# Fitting a nanobody to the RCK domain of KefB

This site asks a binder to handle two kinds of chemistry at once: loops bearing aspartate, serine and glutamine lie beside helices that display methionine, tyrosine and aliphatic side chains. It belongs to the RCK C-terminal domain of KefB, a putative K(+) efflux antiporter from Alkalimonas amylolytica. All structures and changes in binding described here were computed, not measured.

Target: RGSADLLKTQQQEQLKAVLLAEGSPAIDQSLQMLDLAQYGIQLTELVRAHNRIEQPSLDMVLQENDVLVLFGSAEALEQASLVLTH

Starting nanobody: EVQLVESGGGLVQPGGSLTLSCAASGSSISIYNLAWYRQAPGKKRELVAGINSRGGTDYMDSVKGRFTISRDNAKNSVYLQMNSLRAEDTAVYYCTAFRLIITRGRSYRYWGQGTLVTVSS

Modelled complex:
């Protein structure tokens, strides 16, 4: 479990689903304003009321109970998930 | 901390134009995503237009082609040019500044007090 192994794991890209619960700073923001791309995170799908929206437009406004399917490094996704769920 | 003060609201006839201004103080807006929201009586507050720190813009469908958001980082200000105004645009308009810093686990959001726009014949 060396530092090099941790860095490799954190650089591997993966998918993570994040639920926007009440209180999330993302609620009532557009995807453009949330601007996750600056952290190397791509939103691949948005799930709303059981409907999957692939490659949602940047002007889509986020709502409570939306699920964001994010793609990026494990470290970035973990950090984003913590901020987005609170 | 960012303080935001809107101005430029008023009474205007349908088809008319107004420019809303939002002056920021306390911190530079260059690192913030900026937006205008509006709230009509009895309705939910809604995002009207946004401009992020990298210059990307977005607009609600009903204002596309009529409203233009812009920012002037040197003057620490954000603007909303509203053309071809309609009665449905009547609302209190709020300026906001937003920043998400995932590496610090923080988000920041500041609101102005609002400026009233009334579109009436």

Numbering runs sequentially along each chain, not by an antibody scheme. Initially, the binder's CDR2 met target S30, Q32, D35 and D59, while CDR3 stretched across target P25, L34, Y39 and the last helix. Each round applied script-chosen mutations to the parent, the best design up to that point.

## Round 1: G50K+Y59N

With G50K+Y59N, the binder was expected to bind far less tightly. These CDR2 positions had only grazed target M33 and D59, respectively, and the mutant could not be placed reliably. Lysine may not have fitted where glycine sat, but neither mutation was tested alone.

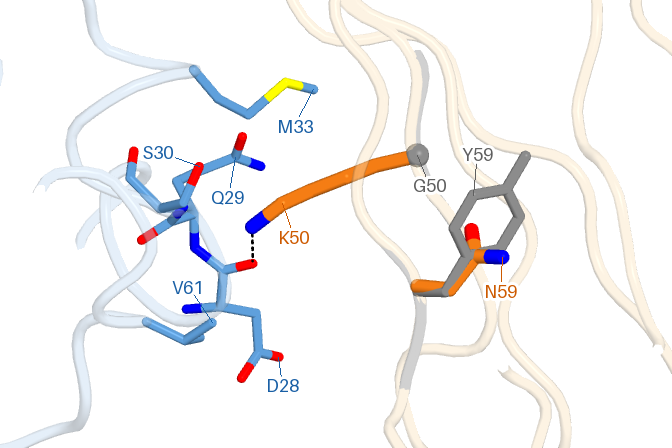
G50K+Y59N near target D28, Q29, S30, M33 and V61, with the old binder laid onto the new pose, old side chains gray, new ones orange and target residues blue. Here and below, any dashes link polar atoms that lie close in one sampled model; the text goes by what most predictions agree on, which may be fewer bonds.

## Round 2: T103Y+S107F

T103Y+S107F appeared to impair predicted binding severely. In CDR3, T103 had brushed target Q79, and S107 had rested against target P25. Two added rings might have crowded the loop, although no trustworthy pose emerged to show it.

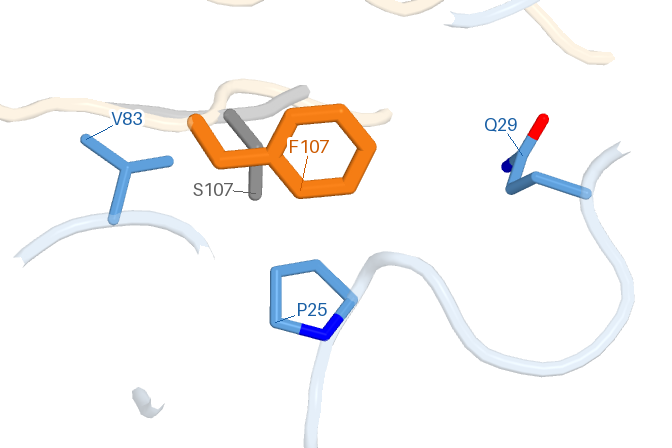
S107F beside target P25, Q29 and V83.

## Round 3: F98S

F98S was worth a look, because it greatly weakened modelled binding. This CDR3 ring had lain against target Q29 and L34. Serine offers almost none of that nonpolar surface, which plausibly explains why the mutant found no convincing pose.

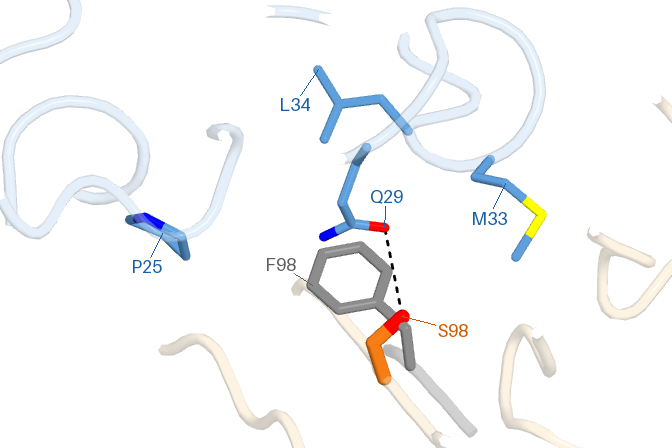
F98S with target P25, Q29, M33 and L34.

## Round 4: D58M

For predicted binding, D58M was strongly detrimental. The CDR2 aspartate had hydrogen-bonded to target S30, whereas methionine simply packed among target S30, Q32, M33 and D59. Binder L47 also lost its contact with target S30, and binder N52 a hydrogen bond to target Q32, suggesting that the longer, greasy side chain disturbed its neighbours.

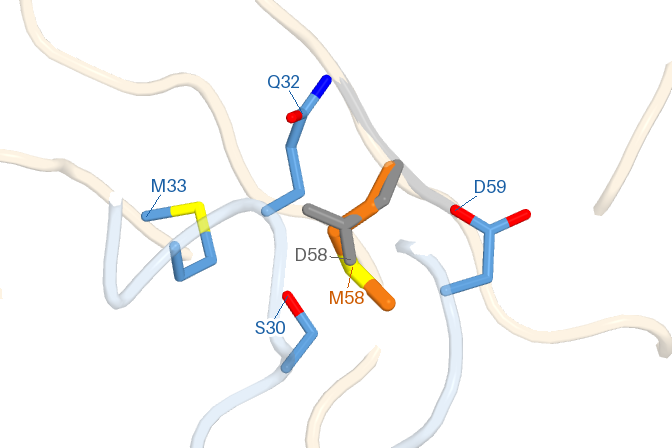
D58M among target S30, Q32, M33 and D59.

## Round 5: G50Y+D58Y+I102M

With G50Y+D58Y+I102M, binding was expected to be much weaker. Bulky rings replaced a glycine near target M33 and the aspartate bonded to target S30, while flexible methionine replaced the CDR3 isoleucine against target Y39, A76, Q79 and A80. Crowding in CDR2 was plausible, but the pose was uncertain and no mutation could be singled out.

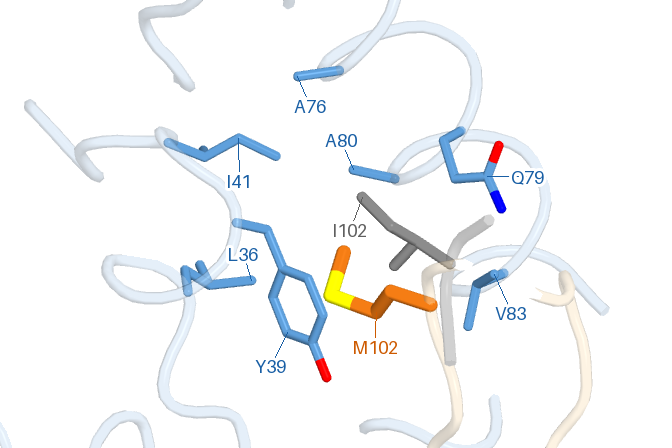
I102M near target Y39, A76, Q79, A80 and V83.

## Round 6: F98I

F98I appeared to damage computed binding badly, leaving no dependable pose. Since isoleucine fared poorly just as serine had, hydrophobicity alone seemed insufficient: target Q29 and L34 probably suited a broad, flat ring. The starting design remained the parent.

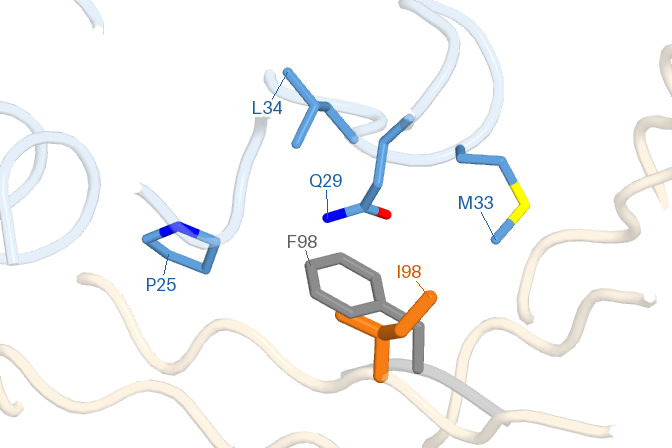
F98I with target P25, Q29, M33 and L34.

## Round 7: N52I+R104E+S107A

N52I+R104E+S107A merited a look, because it improved predicted binding, and it became the parent. In CDR2, I52 exchanged hydrogen bonds to target Q32 for packing against Q32 and M33. In CDR3, position 104 still had no steady partner, and A107 kept the contact with target P25.

Binder L100 also reached target L84, and binder R109 bonded to the backbone of target I27. Covering the methionine with a nonpolar side chain may have helped, though the three mutations were not separated.

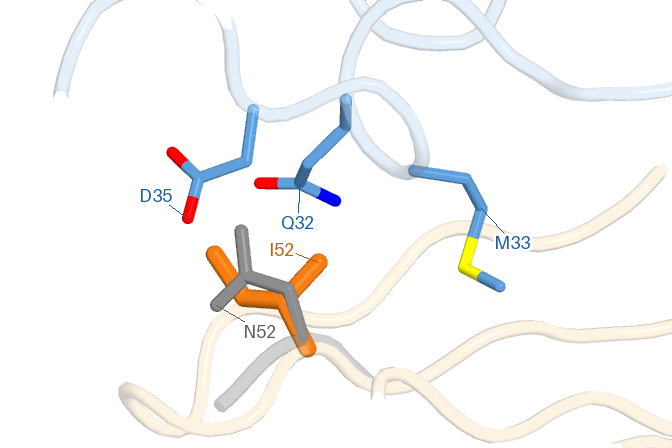
N52I beside target Q32, M33 and D35.

## Round 8: D58S+I102L+G105L

For modelled binding, D58S+I102L+G105L was roughly neutral, so the parent stayed. S58 lost the bond to target S30 but made a backbone hydrogen bond to Q32. L102 gave up target A76 and gained a backbone bond to Y39, while L105 reached target Q79, L82 and V83. Binder R109 lost its bonds to the target backbone. Gains and losses may have cancelled.

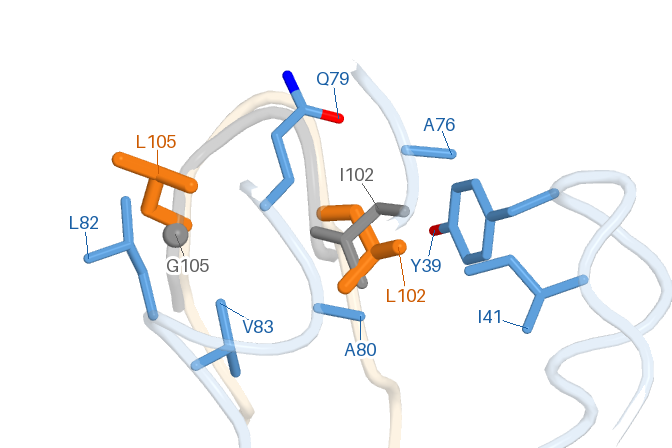
I102L+G105L against target Y39, A76, Q79, A80, L82 and V83.

## Round 9: R109M

With R109M, the binder was expected to bind more tightly, and the mutation was kept. The CDR3 arginine had hydrogen-bonded to the backbone of target P25 and I27, yet methionine merely skimmed target Q29. The contacts did not explain the gain; perhaps those bonds had not repaid the cost of stripping water from a charged group.

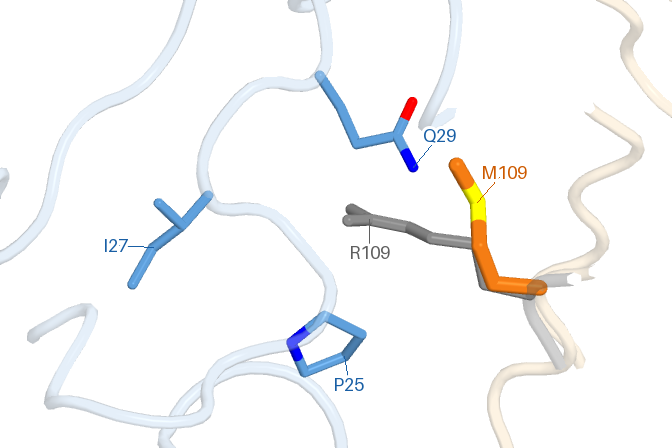
R109M near target P25, I27 and Q29.

## Round 10: R106K

R106K appeared to leave predicted binding unchanged and was not retained. Both cationic side chains hardly reached target V83, as would fit a peripheral CDR3 position. A new contact between binder A35 and target M33 brought no evident benefit.

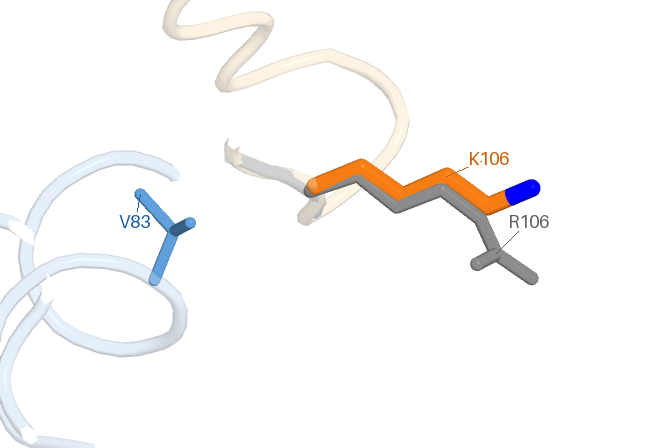
R106K beside target V83.

## Round 11: D58S+I102L

D58S+I102L was worth a look, because it scarcely moved computed binding; the parent stood. S58 again lacked the bond to target S30 but held Q32 through a backbone bond, and L102 kept all of isoleucine's partners except target A76. Serine's tolerance here suggested that methionine's trouble at 58 had been bulk or greasiness, more than the missing bond.

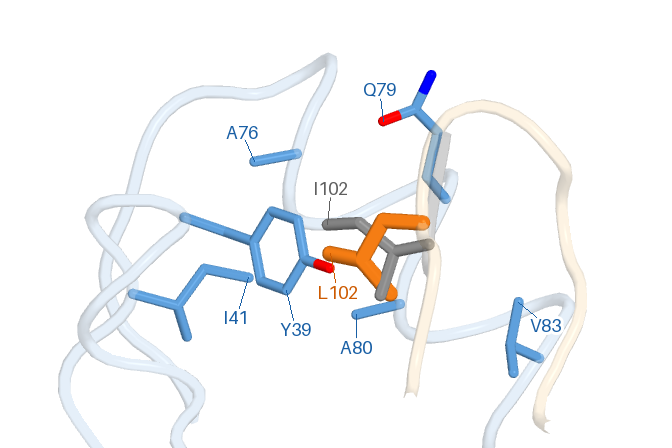
I102L among target Y39, I41, A76, Q79, A80 and V83.

## Round 12: I52A+R106L

For predicted binding, I52A+R106L was highly detrimental, and the pair was dropped. Alanine surrendered the packing against target Q32 and most of that against M33, and binder Y37 lost its hydrogen bond to target Q29. Position 106 stayed at the fringe of target V83. Truncating 52 looked the likelier cause, but an exposed leucine could have contributed.

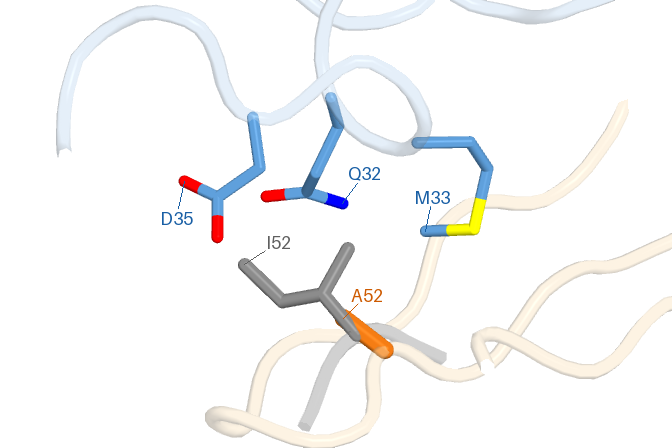
I52A beside target Q32, M33 and D35.

## Round 13: I101V+G105L

With I101V+G105L, binding was expected to be slightly tighter, and both passed into the parent. Position 101 still only brushed target Y39, while L105 lay against target Q79 and L82, beyond glycine's reach. Extra coverage of this helix may have helped a little, although G105L had brought no net gain in round 8's combination.

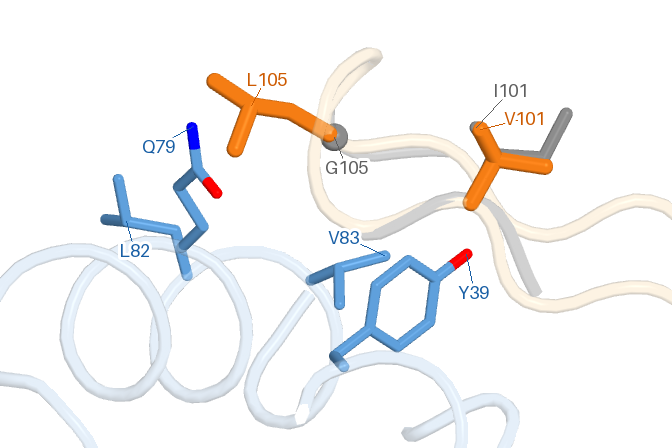
I101V+G105L with target Y39, Q79, L82 and V83.

## Round 14: I102L

I102L alone appeared to have no real effect on modelled binding and was not carried forward. Leucine lost target A76, gained a backbone bond to Y39, and kept packing against Y39, Q79, A80 and V83. This largely nonpolar patch seemed to accept either isomer.

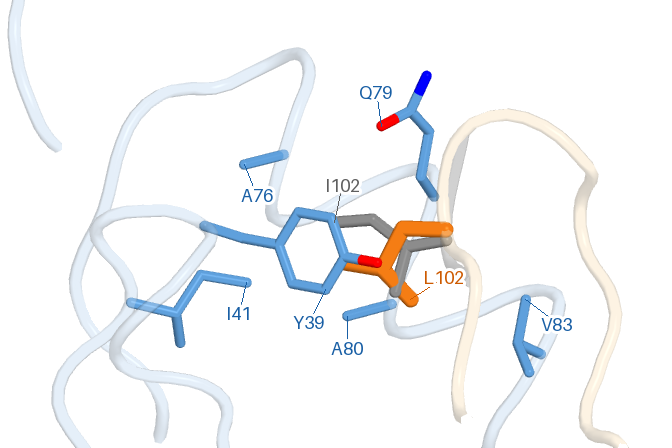
I102L against target Y39, I41, A76, Q79, A80 and V83.

## Round 15: I52T+I102L+T103S

I52T+I102L+T103S deserved a look, because predicted binding held about level; the parent was unchanged. T52 preserved the packing against target Q32 and M33, suggesting that a β-branched shape mattered more than pure hydrophobicity. L102 behaved as before, and S103 remained marginal to target Q79. Binder R45 gained a salt bridge to target D28, while binder Y37 lost its bond to target Q29.

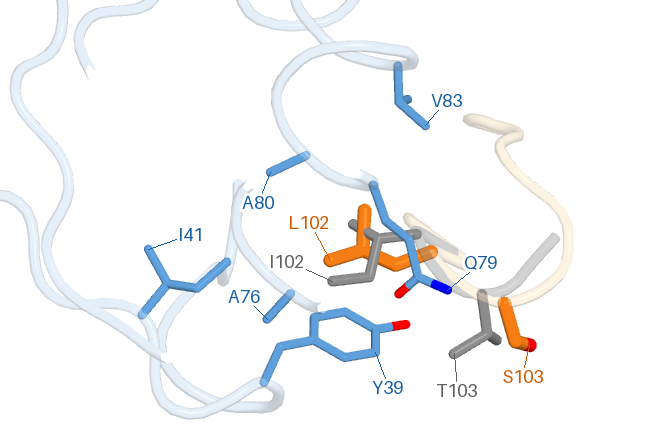
I102L+T103S near target Y39, A76, Q79, A80 and V83.

## Round 16: R106K

For computed binding, R106K was again neutral and was left out. Lysine, like arginine, only grazed target V83. Packing against that valine passed from binder I102 to L105, apparently an even exchange.

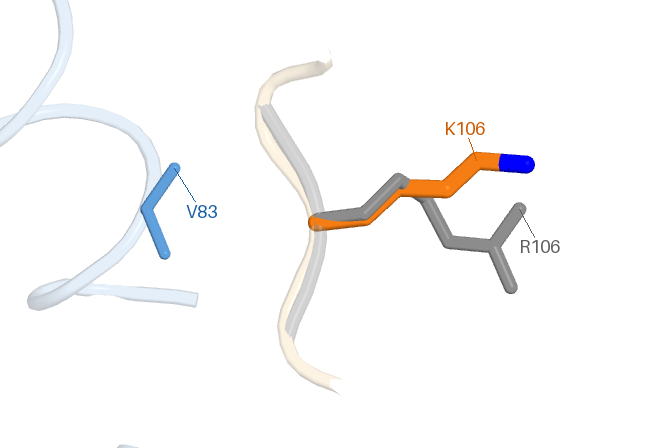
R106K next to target V83.

## What the predictions favor

The best design came from round 13 and carried N52I+I101V+R104E+G105L+S107A+R109M. It was predicted to bind far better than the start, with a confidently modelled interface.

Final nanobody: EVQLVESGGGLVQPGGSLTLSCAASGSSISIYNLAWYRQAPGKKRELVAGIISRGGTDYMDSVKGRFTISRDNAKNSVYLQMNSLRAEDTAVYYCTAFRLVITELRAYMYWGQGTLVTVSS

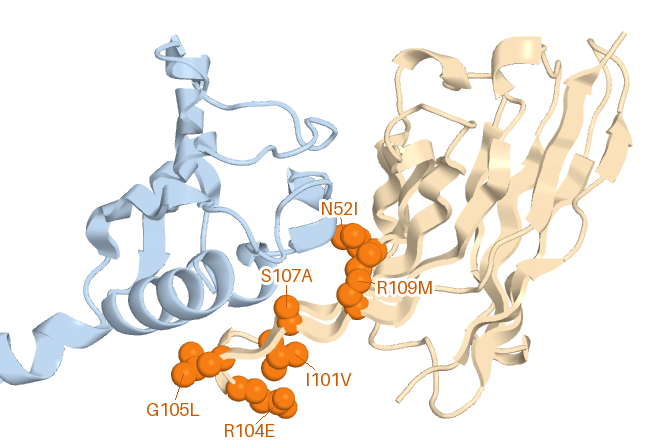
The final complex, with the target pale blue, the binder pale orange and side chains that differ from the start as orange spheres.

The predictions favor close packing within a polar rim. In CDR3, that means phenylalanine at 98 over target Q29, M33 and L34, and isoleucine or leucine at 102 between target Y39 and the last helix. Binder L100, never varied, covered target V83 and L84, and leucine at 105 may add a little. Methionine is preferred to arginine at 109, while small residues fit at 107 beside target P25.

In CDR2, they favor isoleucine or threonine at 52 against target Q32 and M33, and a short polar residue, aspartate or serine, at 58. Binder N33, Y37 and T57 supplied further hydrogen bonds, and binder R54 and K64 formed salt bridges with target D35 and D59, though none of these was tested by mutation.

They argue against replacing the ring at 98 or placing methionine at 58. Less certainly, because the mutations came in combinations, they also disfavor alanine at 52, bulky residues at 50, and aromatic rings at 58, 103 and 107.